The target is glutathione S-transferase: MSIIFHITRCEQWENAKLEGVYRGDTLDSEGFVHCSTSKQIVKVANTLFRSQKGLVLLSIETGRVQSEIRYEGAEGSELYPHIYGPLNINAVVKVIDFEPAKNGMFVPPKGIRQSRHKPPCSGRGH

The starting binder is an antibody Fv: VH: QVQLVQSGAEVKKPGASVKVSCKASGYTFTDYNLHWVRQAPGQGLEWMGYIFPHLGITKYHQNFKDRVTMTRDTSISTAYMELSRLRSDDTAVYYCARVKPLHFGGIVIAYWGQGTTVTVSS VL: DIVMSQSPSSLSASVGDRVTITCKSSQSVLSEEANPYVLAWYQQKPGKSPKLLIYWASSRASGVPDRFSGSGSGTDFTLTISSLQPEDFATYYCQQSHGTYTFGQGTKLEIK

The predicted pose of the binder on its target:
Amino acid sequence: MSIIFHITRCEQWENAKLEGVYRGDTLDSEGFVHCSTSKQIVKVANTLFRSQKGLVLLSIETGRVQSEIRYEGAEGSELYPHIYGPLNINAVVKVIDFEPAKNGMFVPPKGIRQSRHKPPCSGRGH
Amino acid sequence: QVQLVQSGAEVKKPGASVKVSCKASGYTFTDYNLHWVRQAPGQGLEWMGYIFPHLGITKYHQNFKDRVTMTRDTSISTAYMELSRLRSDDTAVYYCARVKPLHFGGIVIAYWGQGTTVTVSS
Amino acid sequence: DIVMSQSPSSLSASVGDRVTITCKSSQSVLSEEANPYVLAWYQQKPGKSPKLLIYWASSRASGVPDRFSGSGSGTDFTLTISSLQPEDFATYYCQQSHGTYTFGQGTKLEIK
Repeated sequence: MSIIFHITRCEQWENAKLEGVYRGDTLDSEGFVHCSTSKQIVKVANTLFRSQKGLVLLSIETGRVQSEIRYEGAEGSELYPHIYGPLNINAVVKVIDFEPAKNGMFVPPKGIRQSRHKPPCSGRGH
Repeated sequence: QVQLVQSGAEVKKPGASVKVSCKASGYTFTDYNLHWVRQAPGQGLEWMGYIFPHLGITKYHQNFKDRVTMTRDTSISTAYMELSRLRSDDTAVYYCARVKPLHFGGIVIAYWGQGTTVTVSS
Repeated sequence: DIVMSQSPSSLSASVGDRVTITCKSSQSVLSEEANPYVLAWYQQKPGKSPKLLIYWASSRASGVPDRFSGSGSGTDFTLTISSLQPEDFATYYCQQSHGTYTFGQGTKLEIK
């Protein structure tokens, strides 16, 4: 049992909860949902999502994912988890607001805390 | 080295079907999506869809979904695109193309077959 | 579908010139979501398959000379060739892959 992560917009996650399944931006064009391991997530966020607001971080339990997970990447480079199909909502075991610090950089997910009185997506991130 | 070798030119009449093959070598065939893209004479590139050979999963552009079938035979590392009910405006060069993996788990269409000319004429 | 519009449709230039080709997408919201992953530029010479030049709007593919550069965000993207060489006369396509794959109509670059 392991945890992988996916960064998405709050709006996309709210829609996925209503639909019962998460597809993301890339499932139709690329055939998979992009994920990261714990060692990869901050690098991905700071390189590809730097300064972006209105994001949430999905923590995904791989044993609950119904679609196939493949670990893939450029030859000789680090491999990334890819979910080859829709993501069933019950595989997402934790969701937190994922906001950059004042300098536009993200911090490690285990260092991010949410108030017990503030659910994810409670702010306007659009 | 990645190679995609396509079947030869075809001449068809309107209403017929055509099946273009794309034989892959130099990599593990089941690992990467294969896309089909066509180009009518003097025109731009038009995406038709892809197949993921490992699972046989396909995605078709809606303009083709009623007429196109993409398949593969993993035992001979070959993908196929079949287009039915051909019309004269289906005259084009048809390409297969493989994605290249990128940093951070990304992909991009990067490796192209030589193209197959399909001519539809009465 | 997302429409990708290139400008100009054709241009004539001399060896050594700096040229700029633009690409605009029809949907700004989808372009903002797609920007880190989804815009590429291809070069195609007559009778040849397309060749990848640029991915992720600004990253050069392996073996592509540094005179090629890409930029842009949102809905507006640019391919620049800083000093045109004889081998650069070709047709150039932008491509966006959010949801589906859509190519621009092409920009034909001809020798003046």

Numbering runs sequentially along each chain, and residues without a heavy-chain or light-chain label belong to the target. The site includes the acidic stretch from D25 to E30, a largely nonpolar patch around T47 and L48, and the charged trio E68, R70 and E72. All structures and outcomes here are computed predictions, not laboratory measurements.

## Variant 1

Q: Heavy-chain P101 rests against G73 and A74. Which binds more strongly, the P101->R variant or the starting design?

A: The variant is predicted to be far stronger and becomes the best design so far. Arginine lies along E72 and G73 and forms a salt bridge with E72. Pairing with that carboxylate, which proline cannot do, probably explains the gain.

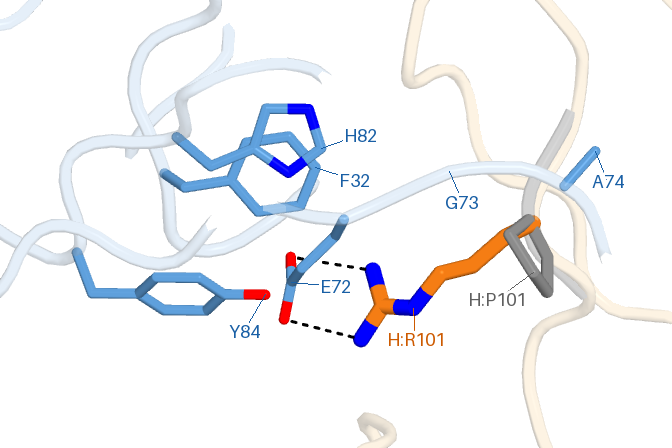
Heavy-chain P101->R, with the old side chain gray, the new one orange and target residues, including E72, G73 and A74, blue. Here and below, any dashes link polar atoms that lie close in one sampled model; the text follows the consensus of the predictions, so the two can differ.

## Variant 2

Q: The backbone of heavy-chain G105 hydrogen-bonds to H82. Is G105->S good or bad for binding?

A: Very bad, by prediction. The binder cannot be placed reliably, so its new contacts are unknown. The loop may need glycine's small size or unusual backbone angles.

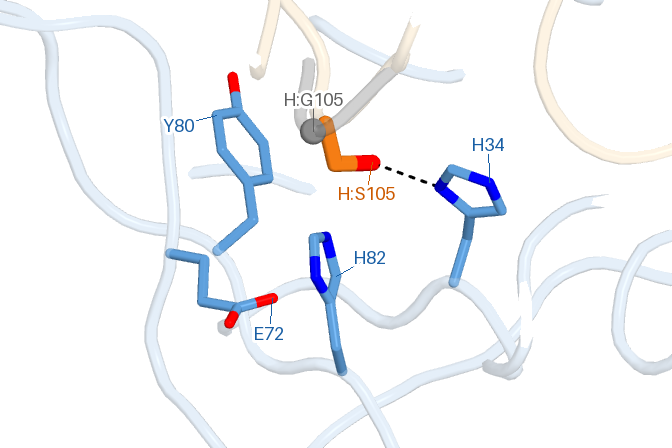
Heavy-chain G105->S with target H34, E72, Y80 and H82.

## Variant 3

Q: Heavy-chain H103 grazes A74 and S77, while light-chain A34 contacts H34. How does a variant with heavy-chain H103->K and light-chain A34->L compare with the best design so far?

A: It has better predicted affinity, and both substitutions are kept. Lysine stays peripheral, while leucine reaches T26 as well as H34. Fuller packing is a plausible reason, but neither substitution is tested alone, and contacts elsewhere also shift.

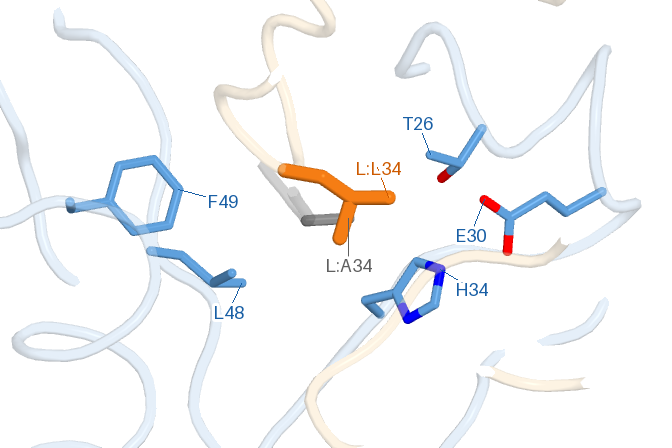
Light-chain A34->L with target T26, H34 and L48.

## Variant 4

Q: Light-chain E32 touches Q12 and bonds through its backbone to D25, leaving two negative charges close together. Does E32->N make the binder stick better?

A: No, predicted binding stays roughly level, and glutamate remains. Asparagine keeps the backbone bond and hydrogen-bonds to R9. Removing the charge brings no evident benefit, suggesting that the repulsion is mild.

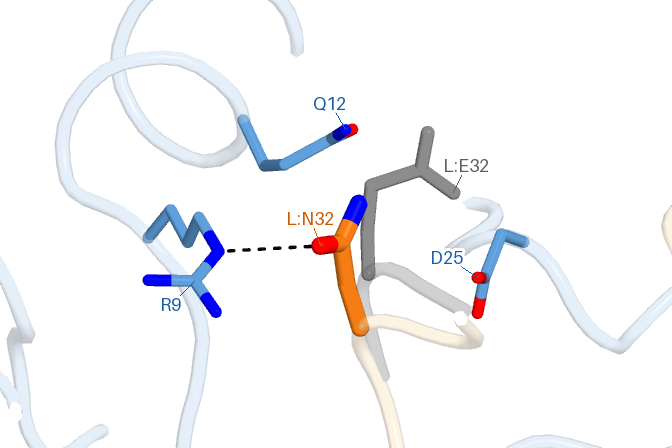
Light-chain E32->N with target R9, Q12 and D25.

## Variant 5

Q: Light-chain E33 lies against H6, G24 and T26 and hydrogen-bonds to Y22, T26 and, through its backbone, D25. Does E33->D compromise binding?

A: No, modelled binding is intact, though the substitution is not kept. Aspartate preserves these contacts and adds bonds to the backbone of D25 and T26. Either acid seems to fit.

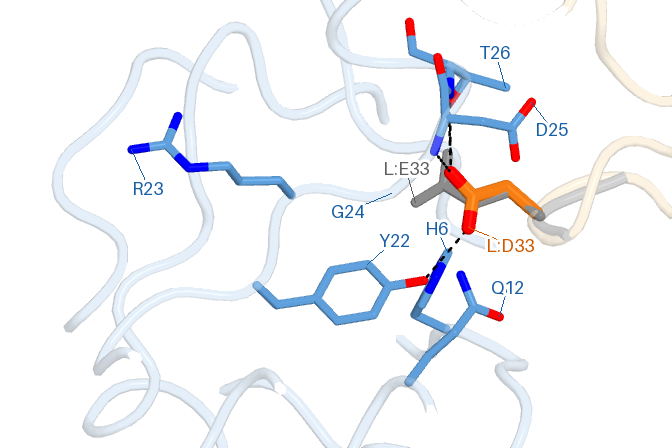
Light-chain E33->D with target H6, Y22, D25 and T26.

## Variant 6

Q: Light-chain S31 hydrogen-bonds to D25. Would the S31->N variant bind any differently?

A: Yes, it is expected to bind more weakly. Asparagine only brushes D25 and T26, and the bond disappears, as does the one between D25 and the backbone of light-chain E33. Serine's short hydroxyl probably suits the spacing better than an amide.

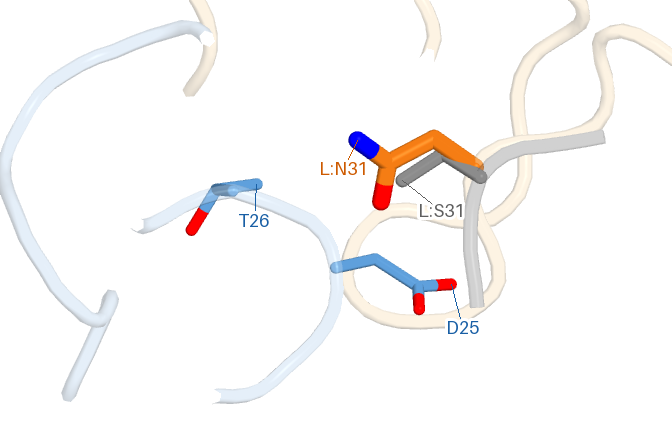
Light-chain S31->N with target D25 and T26.

## Variant 7

Q: Light-chain S31 bonds to D25, and light-chain H98 leans on the same residue. How does S31->H with H98->N rank against the best design so far?

A: The existing design is predicted to be far stronger, and the variant has no dependable bound arrangement. Disturbing two contacts with D25 may be responsible, but their effects cannot be separated.

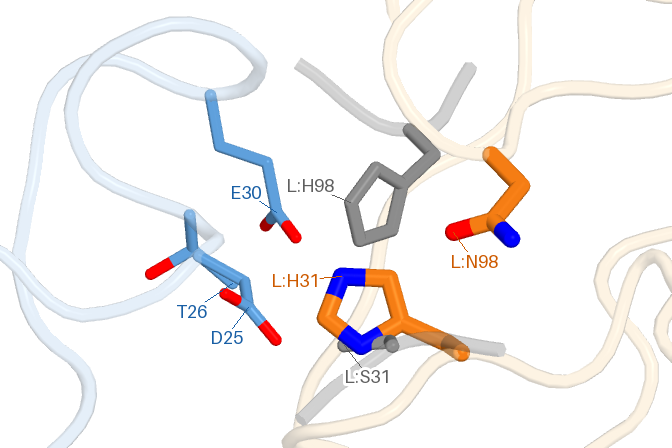
Light-chain S31->H and H98->N with target D25, T26 and E30.

## Variant 8

Q: Heavy-chain F52 sits against R70 and Y84, and light-chain L34 against T26 and H34. Is heavy-chain F52->D with light-chain L34->N good or bad for binding?

A: Very bad, as computed. Aspartate forms a salt bridge with R70, but the ring's packing is gone, and R70 loses its bonds to heavy-chain D31 and H54. Asparagine hydrogen-bonds to H34 but leaves T26. Together, the new polar contacts seem a poor trade for nonpolar packing.

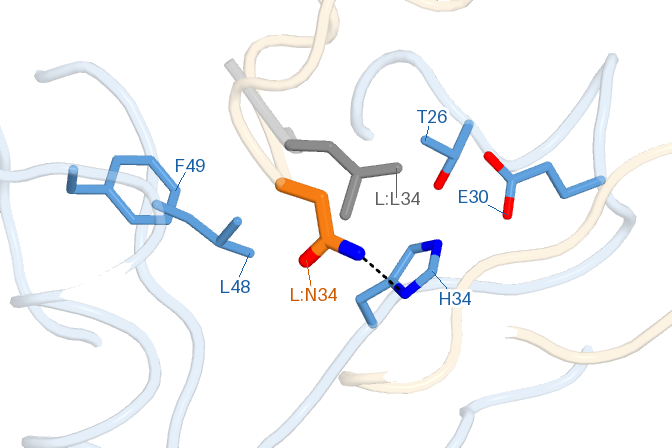
Light-chain L34->N with target T26, H34 and F49.

## Variant 9

Q: Light-chain P36 makes no consistent target contact in the best design so far. How does P36->V compare in affinity?

A: It is predicted to outperform that design and is carried forward. Valine only skims L48, so contacts hardly explain the gain. Releasing proline's backbone constraint may help the loop settle.

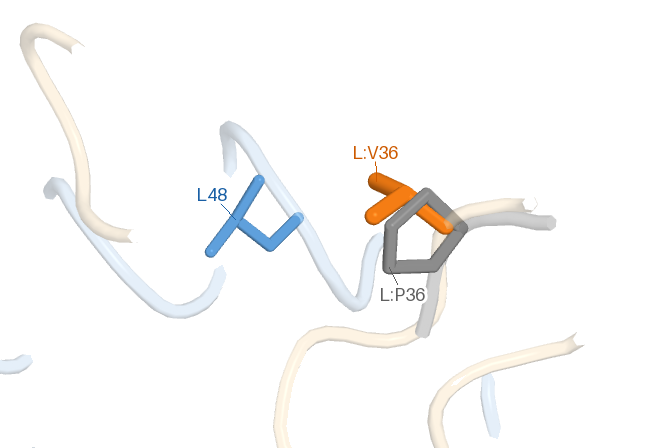
Light-chain P36->V with target L48.

## Variant 10

Q: Light-chain E32 still bonds through its backbone to the like-charged D25. Does E32->S tighten binding?

A: No, computed binding is about the same, so glutamate stays. Serine adds hydrogen bonds to Q12 and D25, which may merely replace bonds to water.

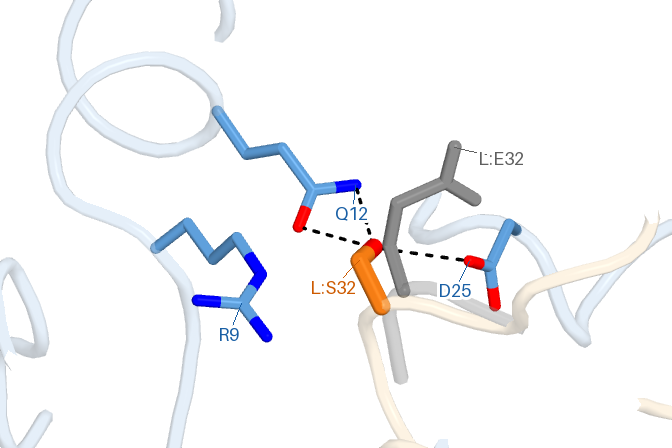
Light-chain E32->S with target R9, Q12 and D25.

## Variant 11

Q: Heavy-chain L55 lightly touches E68 and Y84, and heavy-chain L102 grazes A74. Do L55->W and L102->R together compromise binding?

A: Yes, predicted binding suffers greatly. Both new side chains engage E72 and Y84, and tryptophan also meets R70. However, heavy-chain D31 and F52 lose their contacts with R70, and heavy-chain H54 loses its bond to E68. The added bulk may crowd a region where heavy-chain R101 already pairs with E72.

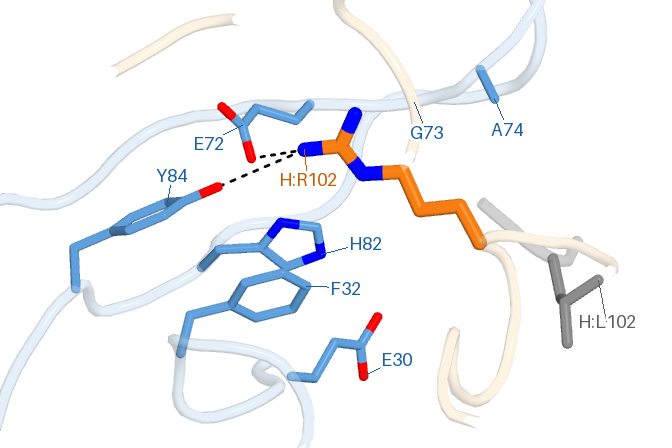
Heavy-chain L102->R with target E72, A74 and Y84.

## Variant 12

Q: Light-chain N35 hydrogen-bonds to R9 and the backbone of L48 while resting on F49 and Q52. Would N35->I change binding?

A: Yes, modelled binding is weaker. Isoleucine keeps the packing but cannot make either side-chain hydrogen bond, which likely accounts for the loss.

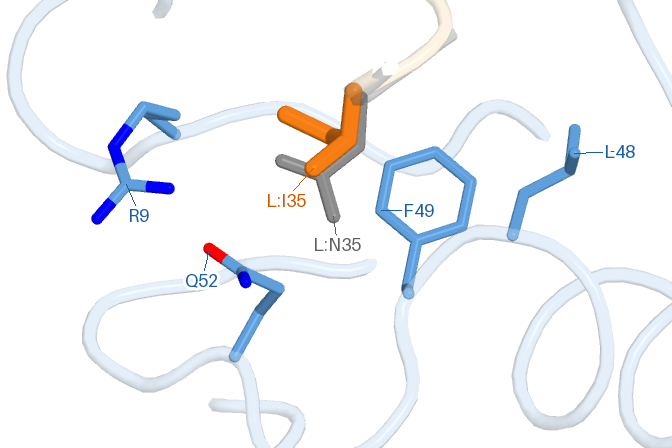
Light-chain N35->I with target R9, L48, F49 and Q52.

## Variant 13

Q: Light-chain E32 retains its backbone bond to D25. With light-chain V36 now present, does E32->N rank above or below the best design so far?

A: Neither, as they look equivalent in prediction, and the design stays unchanged. Asparagine touches Q12 and keeps the backbone bond, again suggesting that this side chain matters little.

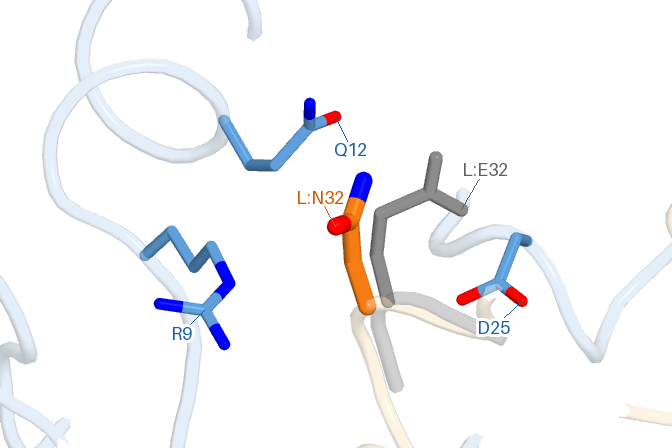
Light-chain E32->N with target R9, Q12 and D25.

## Variant 14

Q: Heavy-chain K103 brushes A74, S77 and Y80, and light-chain E32 adjoins D25. Is heavy-chain K103->E with light-chain E32->S good or bad for binding?

A: Neither, by prediction, and the pair is not kept. Glutamate only grazes A74, while serine touches R9 and bonds to Q12 and D25. Since the serine alone is neutral, the charge reversal seems tolerated, probably because it lies at the rim.

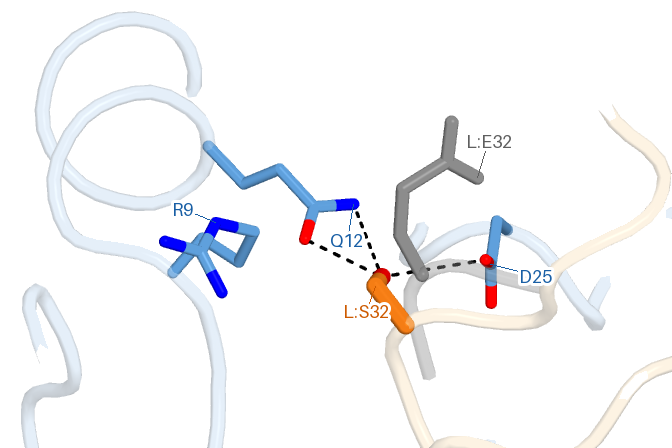
Light-chain E32->S with target R9, Q12 and D25.

## Variant 15

Q: Heavy-chain I107 lies against E30. How does I107->L compare with the best design so far?

A: Its expected affinity is a close match, and isoleucine remains. Leucine keeps that contact, reaches F32 and adds a backbone bond to E30. The two similarly sized side chains appear interchangeable here.

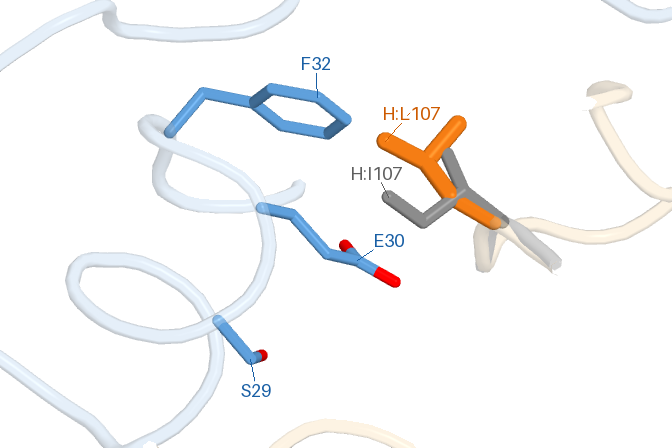
Heavy-chain I107->L with target S29, E30 and F32.

## Variant 16

Q: Heavy-chain D31 forms a salt bridge with R70, and heavy-chain K103 skims A74, S77 and Y80. Does D31->S with K103->E make the binder stick better?

A: No, predicted binding stays roughly where it was. Serine loses the bridge and merely brushes R70 and E72, while glutamate grazes A74 and S77. The bridge seems dispensable, although the substitutions could offset each other.

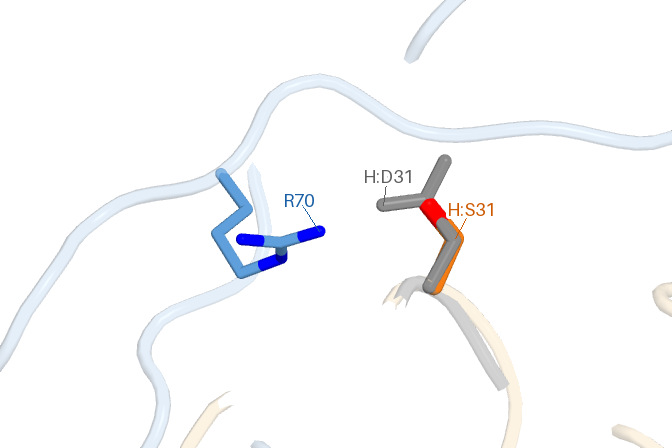
Heavy-chain D31->S with target R70.

## The final design

The best design overall carries heavy-chain P101->R and H103->K with light-chain A34->L and P36->V. It is predicted to bind far better than the start, with a confidently modelled interface.

Its sequence is: VH: QVQLVQSGAEVKKPGASVKVSCKASGYTFTDYNLHWVRQAPGQGLEWMGYIFPHLGITKYHQNFKDRVTMTRDTSISTAYMELSRLRSDDTAVYYCARVKRLKFGGIVIAYWGQGTTVTVSS VL: DIVMSQSPSSLSASVGDRVTITCKSSQSVLSEELNVYVLAWYQQKPGKSPKLLIYWASSRASGVPDRFSGSGSGTDFTLTISSLQPEDFATYYCQQSHGTYTFGQGTKLEIK

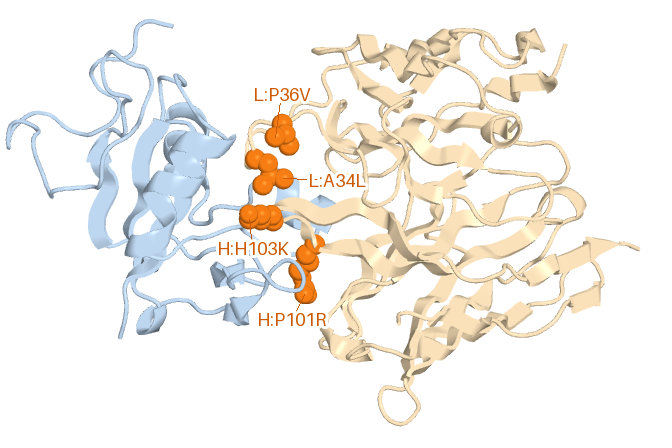
The final complex, with the target pale blue, the binder pale orange and side chains that differ from the start as orange spheres.

The predictions favor arginine at heavy-chain 101 to pair with E72, and glycine at heavy-chain 105. They favor a small hydroxyl at light-chain 31 for D25, an amide at light-chain 35 for R9 and the L48 backbone, and valine over proline at light-chain 36. Either acid serves at light-chain 33, against Y22 and T26. Paired substitutions suggest, less firmly, an aromatic ring at heavy-chain 52 against R70 and Y84, and leucine at light-chain 34 against T26 and H34.

Light-chain 32 and heavy-chain 31, 103 and 107 tolerate the alternatives tried. The predictions argue against enlarging heavy-chain 55 and 102 together, trading nonpolar packing for polar contacts, or giving up the hydrogen bonds of light-chain S31 and N35.